# Nanobody variants against a Bacteroidia chorismate mutase

The target was a chorismate mutase from Bacteroidia, an enzyme that converts chorismate to prephenate. The site was almost entirely helical and mixed exposed aliphatic side chains with many charged ones.

Target sequence: MKLTDPKECISAEEIRNQIDKIDKQIIALYGERHKYVEEIVRFKDDEEGIIAHDRKKQVISDRRKWAEENGLDAGTFEKMYQILIENNIKRELELLKKKKSGII

Starting nanobody (VHH) sequence: QVQLQESGGGLVQPGGSLRLSCAASGFTISENDMSWVRQAPGEGREWVSDIMSVTGIIFYADSVKGRFTIARDNVKNTLYLLMDSLKSDDTAVYYCARFDWSDDSPNLDDGVHWGQGTQVTVSS

Structure prediction before any mutation:
């Protein structure tokens, strides 16, 4: 991916274009991640295994740490991953229901 | 100081209803992931329901789905569990819990604040 160095951008529009390129790649990676979110249901037998509070704590703790290591706000990433995990759990519970009823 | 106080438990007949309350102080209920968890005599803790702070999504254990309703009153800073169609195997001490996801210790329990619990007994 070819990006213009932030200090070499000569306009706000050029900065925004670099951010757009980065964000597009981030979203593509979240799309890949989602495939694994759905696939893990093959290894889950009940809601308790999906609503794994201890796993949620570990995931959020690691993302907070990774955010800080990259000069980012840990609280922001905590909230981002709360949203993401909560929606992933909702989707996985939907898939579990279909799995138990024989639809998938 | 974070505090949680459960109330509303008691003795009820099968098919009956109860409303549990969890009054919170030292934090805002609507800004935190909250749960109800129960523990029957001689059993481990069993998760009952979650209400999520950021999305507002609600989850229920399969054993209570359709019978129990979690709710919160942000004005009173109070979490509720409305229990209908109670069965004998709902007999337990019910706890509310607040999750502090900013806690970085390895154990879940170090990042959870618990109330003292309220006893629910379903008996004929």
């Amino acid at each position: 991916m070819k990006l213009t160095d932030p200090k070499e951008c000569i306009s706000a529009e050029e900065i925004r274009n670099q951010i757009d390129k980065i964000d597009k790649q981030i979203i593509a990676l979240y799309g890949e991640r989602h495939k694994y979110v759905e696939e893990i249901v093959r290894f889950k037998d009940d809601e308790e295994g999906i609503i794994a509070h201890d796993r949620k704590k570990q995931v959020i703790s690691d993302r907070r740490k990774w955010a800080e290591e990259n000069g980012l706000d840990a609280g922001t990433f905590e909230k981002m991953y709360q949203i993401l995990i909560e929606n992933n759990i909702k989707r996985e519970l939907e898939l579990l229901k279909k799995k138990k009823s024989g639809i998938i | 100081q974070v505090q949680l106080q459960e109330s509303g438990g008691g003795l009820v007949q099968p098919g009956g209803s109860l409303r549990l309350s969890c009054a919170a102080s030292g934090f805002t209920i609507s800004e935190n992931d909250m749960s109800w968890v129960r523990q029957a005599p001689g059993e481990g803790r069993e998760w009952v329901s979650d209400i999520m702070s950021v999305t507002g999504i609600i989850f229920y254990a399969d054993s209570v789905k359709g019978r129990f309703t979690i709710a919160r009153d942000n004005v009173k800073n109070t979490l509720y569990l409305l229990m209908d169609s109670l069965k004998s195997d709902d007999t337990a001490v019910y706890y509310c819990a607040r999750f502090d996801w900013s806690d970085d210790s390895p154990n879940l329990d170090d990042g959870v604040h618990w109330g003292q619990g309220t006893q629910v007994t379903v008996s004929s």

Residues were numbered sequentially along each chain, without an antibody numbering scheme. The site drew on two stretches of the target, D46 to K65 and E78 to K100. All structures and binding outcomes were computed, and none was checked by experiment. Each variant was made by substituting binder residues in the incumbent, the best design up to that point, which at first was the starting nanobody.

## 1. F99I

F99, in the binder's CDR3, rested against target H53 and was replaced by isoleucine. The variant was predicted to bind far worse, and the starting design remained the incumbent. No reliable pose emerged. A flat aromatic ring may have met the histidine in a way that a shorter, branched side chain could not.

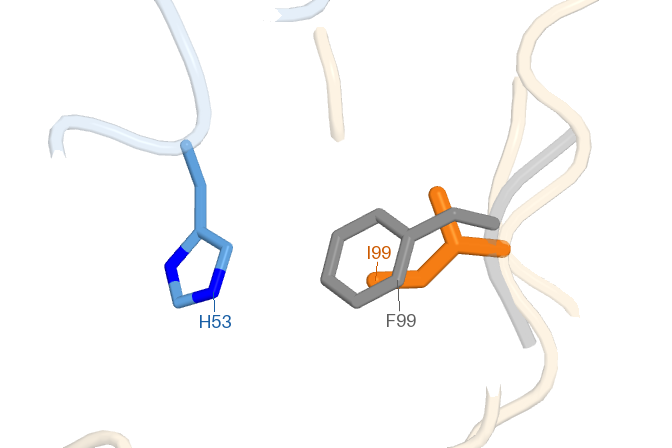
F99I beside target H53, with the old side chain in gray, the new one in orange and the target's residues in blue. Throughout, dashed lines are the polar contacts of just the one model drawn; some don't hold up in repeat predictions, and the text doesn't count them.

## 2. I57T+F99V+S102E+D104Q

In CDR2, I57 lay against target E86. In CDR3, F99 contacted target H53, S102 grazed R64 and E78, and D104 just reached S61. The modelled interface deteriorated sharply, and the set was dropped. The binder could not be placed with confidence. Losing the F99 ring was a plausible cause, given variant 1, although the other substitutions may have contributed.

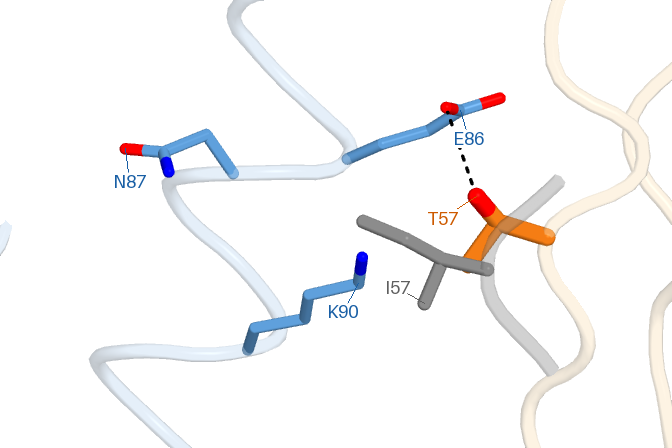
I57T with target E86, N87 and K90.

## 3. D103T

D103 in CDR3 leaned on target K57 and formed a salt bridge with it. With threonine there, the design was predicted to bind better and became the incumbent.

T103 hydrogen-bonded to K57 through both side-chain and backbone contacts. Nearby, binder S102 gained a backbone hydrogen bond to target R64 and binder P106 settled against Q58, while binder S105 and N107 each lost a hydrogen bond to K57. A small neutral hydroxyl may have let the loop sit better along the helix, outweighing the lost charge pair.

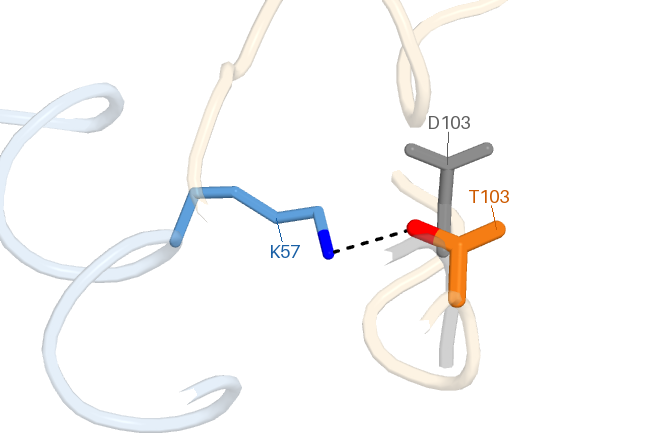
D103T next to target K57.

## 4. V54Y+W101Y+S102Y+T103E

V54 in CDR2 touched target Q82 and I83. In CDR3, W101 lay across target K56, K57, I60, E78 and Q82, while S102 and T103 hydrogen-bonded to R64 and K57, respectively. Predicted binding was much worse, so the incumbent stayed. With no dependable pose, the cause remained open. Tyrosine may have been too small to span both target stretches as tryptophan had, and the threonine gained in variant 3 was also gone.

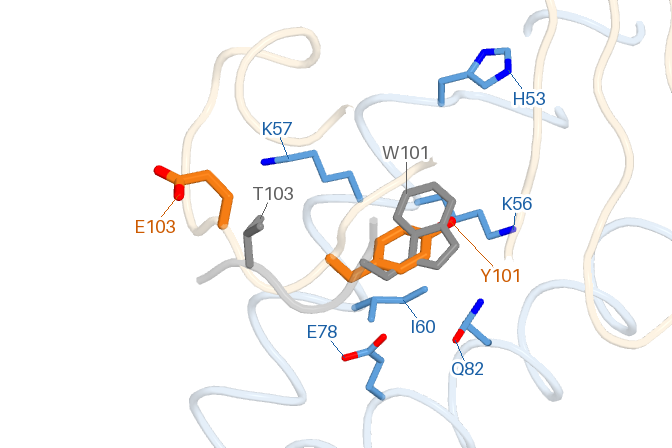
W101Y and T103E among target H53, K56, K57, I60, E78 and Q82.

## 5. D33R+F99Y+D100K+S105F

D33 in CDR1 formed a salt bridge with target K56, though it also sat near the acidic E86. Binder F99 met target H53, D100 brushed K57, and S105 had a backbone hydrogen bond to that lysine. The modelled interface deteriorated greatly, and nothing was kept. The pose was too uncertain to read. Turning two acids into bases beside target K56 and K57 could have caused repulsion, but this was not separated from the aromatic substitutions.

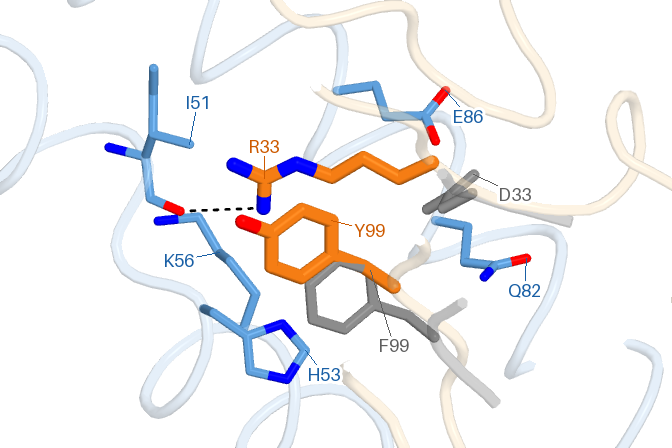
D33R and F99Y with target I51, H53, K56, Q82 and E86.

## 6. G56S+I57T+F59L+S102G

In CDR2, G56 had no consistent partner, I57 touched target E86, and F59 covered I51, I89, K90 and L93. S102 in CDR3 made a backbone hydrogen bond to target R64. The modelled interface improved, and all four substitutions were carried forward.

L59 kept target I51, I89 and L93 and added E47, while T57 only skimmed K90 and L93. S56 still had no steady contact, and G102 preserved the bond to R64. Binder W47, D50 and M52 gained packing against target E47, I51 and I89, respectively, though some packing was lost elsewhere. Leucine may have fitted the aliphatic patch more snugly than phenylalanine, but no substitution could be credited alone.

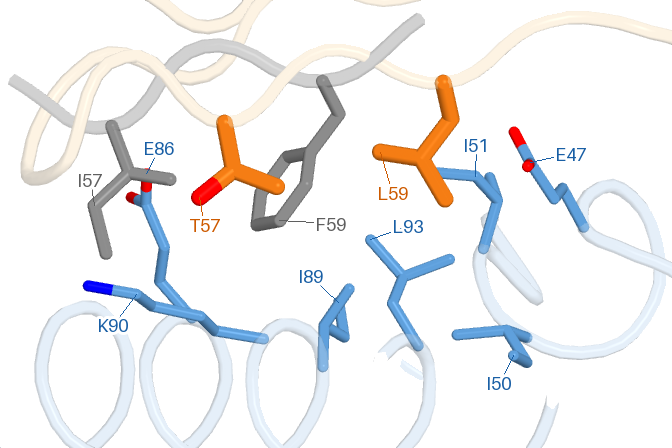
F59L and I57T with target E47, I50, I51, E86, I89, K90 and L93.

## 7. S53R+S56K+S105E+N107E

In CDR2, S53 lightly touched target E86 and S56 had no regular partner. In CDR3, S105 held a backbone hydrogen bond to target K57, which N107 grazed. This variant was predicted to bind far worse and was discarded. It gave no trustworthy pose. The new charges looked complementary to E86 and K57, so the difficulty may have been fitting long side chains where short ones had been.

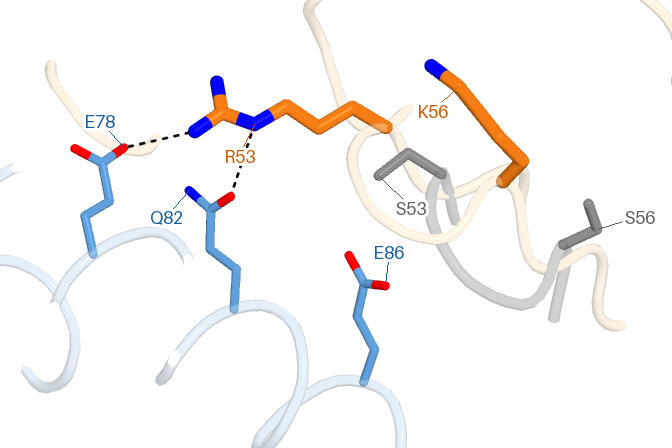
S53R and S56K with target E78, Q82 and E86.

## 8. W101D

In the incumbent, binder W101 contacted target H53, K56, K57, I60 and Q82 and made a backbone hydrogen bond to K57. Aspartate made the predicted binding far worse, and tryptophan was retained. The variant found no well-defined placement. Even with two target lysines nearby, a small acid apparently could not replace a broad ring lying against I60 and the lysines' hydrocarbon stems.

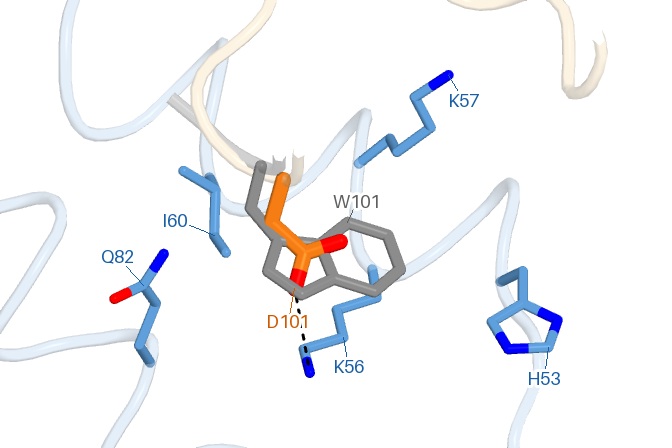
W101D amid target H53, K56, K57, I60 and Q82.

## 9. L59M+D100Q+G102W+P106W

Binder L59 sat on target E47, I51, I89 and L93. In CDR3, D100 lay near the like-charged target E78, G102 had a backbone hydrogen bond to R64, and P106 skimmed K57, Q58 and S61. A large deterioration of the modelled interface left the incumbent in place. No credible pose was available to explain it. Two added tryptophans may have crowded CDR3, particularly where glycine had allowed flexibility.

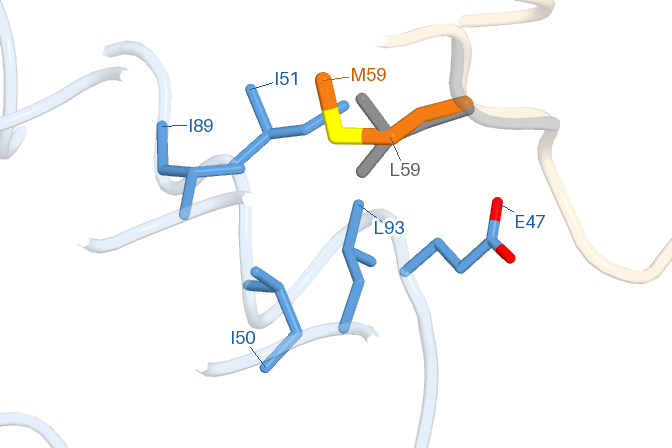
L59M with target E47, I50, I51, I89 and L93.

## 10. V54Y+T55R+P106D

In CDR2, V54 touched target I83, and both V54 and T55 rested against E86 and hydrogen-bonded to it. P106 in CDR3 made only glancing contact with target K57, Q58 and S61. The combination was predicted to bind better and took over as the incumbent.

D106 formed a hydrogen bond to target S61 and a salt bridge to target K65, despite lying near target D62. Y54 stayed on I83, and binder residues 54 to 57 now all made backbone hydrogen bonds to E86. Binder W101 lost its packing with target H53, as did L108 with D54. The gain could have come from the new CDR3 anchor, the fuller network around E86, or both.

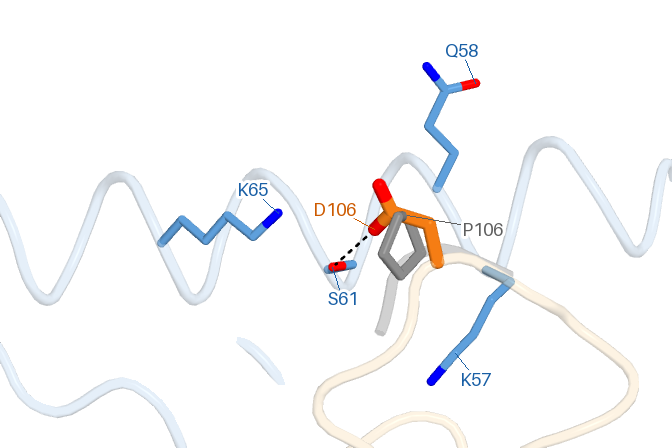
P106D with target K57, Q58, S61 and K65.

## 11. D50L+R55S+I58L

All three positions lay in CDR2. D50 hydrogen-bonded to target H53, R55 had a backbone bond to E86, and I58 brushed E47 and L93. The modelled interface became much worse, and the variant was set aside. Its pose was unresolved. Leucine could not have reproduced the aspartate's hydrogen bond to H53, which made D50L a reasonable but unproven suspect.

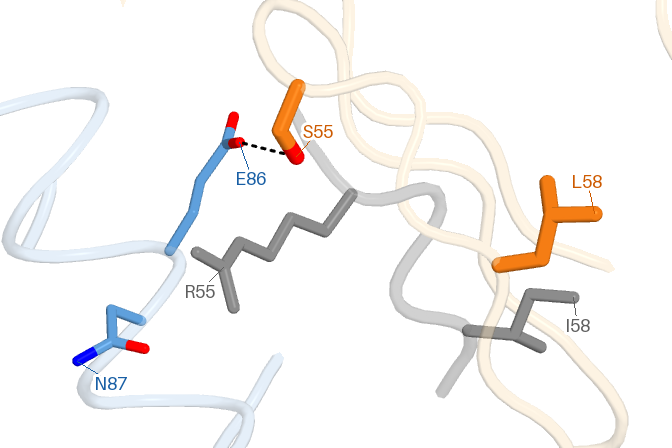
R55S and I58L with target E86 and N87.

## 12. S105D

S105 in CDR3 contributed a backbone hydrogen bond to target K57. With aspartate, predicted binding was essentially unchanged, and the incumbent stood. D105 only grazed target K57 and S61. Either the lost bond mattered little, or a loose attraction to the lysine made up for it.

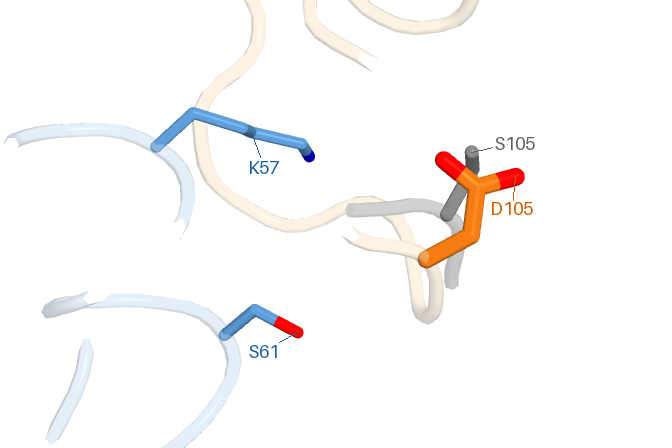
S105D near target K57 and S61.

## 13. S53G+R55E+S56G+G102I

Binder S53 just reached target E86, and R55 and S56 made backbone hydrogen bonds to it. The backbone bond of G102 by now went to target E78. The variant was predicted to bind worse and was not adopted.

E55 and G56 kept the bonds to E86, and E55 added a salt bridge with target K90. However, I102 only skimmed target R64 and E78, and binder W101 lost its backbone bond to K57 while gaining packing against E78. A branched residue at 102 may have distorted CDR3, or the new glycines may have loosened CDR2.

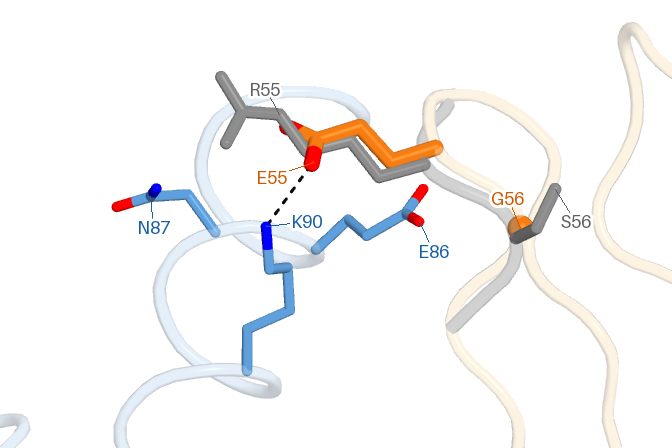
R55E and S56G with target E86, N87 and K90.

## 14. M52F+G102S+T103D+D106G

M52 in CDR2 nestled against target I51, E86 and I89. In CDR3, G102 bonded to target E78, T103 to K57, and D106 to S61 and K65. The modelled interface deteriorated severely, so the incumbent was kept.

F52 had the same partners as methionine, but D103 and G106 made no stable contacts and S102 made only faint ones. The salt bridge from binder D33 to target K56 disappeared, as did the backbone bonds from W101 and S105 to K57. New contacts from binder R55 to target E86 and N87 did not compensate. The pattern suggested a weakened CDR3 grip, without excluding an effect of the bulkier F52.

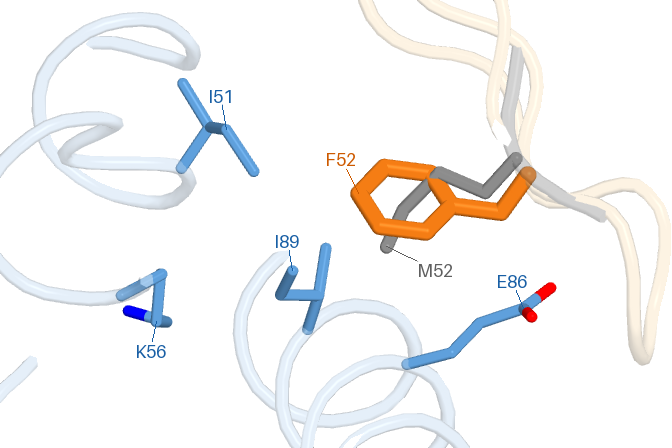
M52F with target I51, K56, E86 and I89.

## 15. W101N

Binder W101 lay against target K56, K57, I60 and Q82, with a backbone hydrogen bond to K57. The asparagine variant was predicted to bind far worse and was rejected. No convincing pose was found. Because a neutral amide fared like the acid in variant 8, the likelier problem was the loss of the large aromatic surface rather than charge.

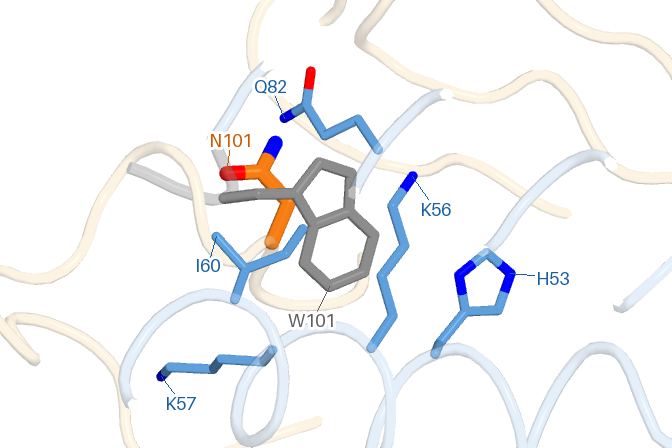
W101N amid target H53, K56, K57, I60 and Q82.

## 16. N107F

N107 in CDR3 had only a marginal contact with target K57. Phenylalanine left the modelled interface about as good as before and was not carried forward. F107 lay against target H53 and made a backbone hydrogen bond to D54, and binder F99 gained contact with K57. Meanwhile, binder D33 lost its salt bridge to target K56, and W101 its backbone bond to K57. The gains and losses appeared to cancel.

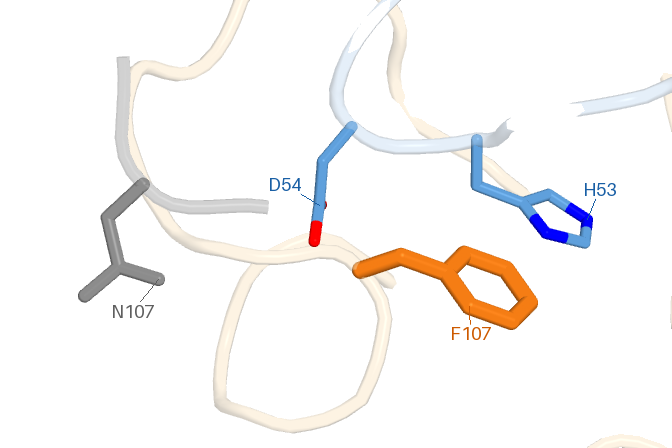
N107F with target H53 and D54, with the old binder superimposed on the new pose.

## 17. G111T

G111, late in CDR3, had no lasting contact with the target. Predicted binding held level with threonine, and the incumbent remained. T111 rested against target K57, and binder L108 regained contact with target D54. These additions probably offered little where the loop already held K57 from several positions.

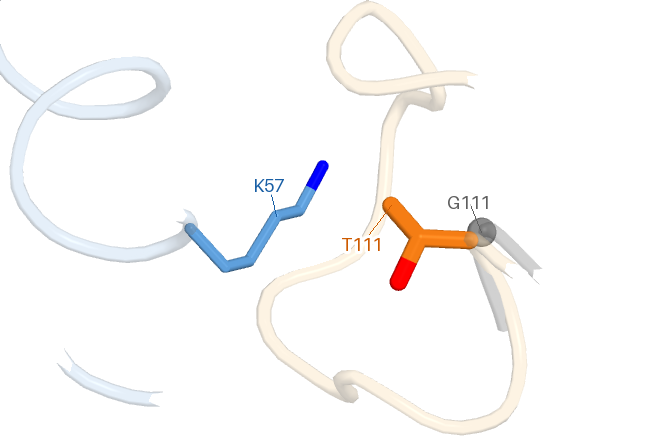
G111T beside target K57.

## The final design

The best design was variant 10, which was predicted to bind far better than the start and had a confidently modelled interface. It carried V54Y+T55R+G56S+I57T+F59L+S102G+D103T+P106D, accumulated from variants 3, 6 and 10.

Final sequence: QVQLQESGGGLVQPGGSLRLSCAASGFTISENDMSWVRQAPGEGREWVSDIMSYRSTILYADSVKGRFTIARDNVKNTLYLLMDSLKSDDTAVYYCARFDWGTDSDNLDDGVHWGQGTQVTVSS

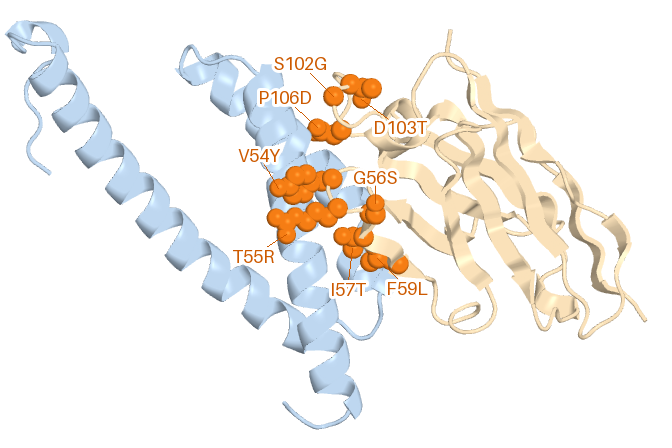
The whole final complex, with the target in pale blue, the binder in pale orange and the side chains that differ from the start as orange spheres.

## What this target wants from a binder

The predictions most clearly favored two aromatics in CDR3: F99 against target H53, and W101 across K56, K57, I60 and Q82. Single substitutions supported both, and also favored threonine over aspartate at binder position 103, beside target K57. Glycine at 102 and an aspartate at 106 reaching target S61 and K65 were favored only as parts of combinations.

In CDR2, the preferred model placed the hydrophobic M52 and L59 on the patch formed by target I51, I89 and L93. Binder Y54 covered I83, and residues 54 to 57 held target E86 through backbone hydrogen bonds. Binder D33 paired with target K56 and D50 with H53, while the framework's W47 lay over target E47, E48, I51 and H53. None of these positions was tested alone.

The predictions argued against shrinking F99 or W101. Less directly, they disfavored removing the acids at binder positions 33 and 50, putting bulky residues at 102, and adding several long charged side chains at once. Single substitutions at 105, 107 and 111 were tolerated without benefit. Added contacts or a new salt bridge did not by themselves improve predicted binding, and had to be weighed against what the rest of the interface lost.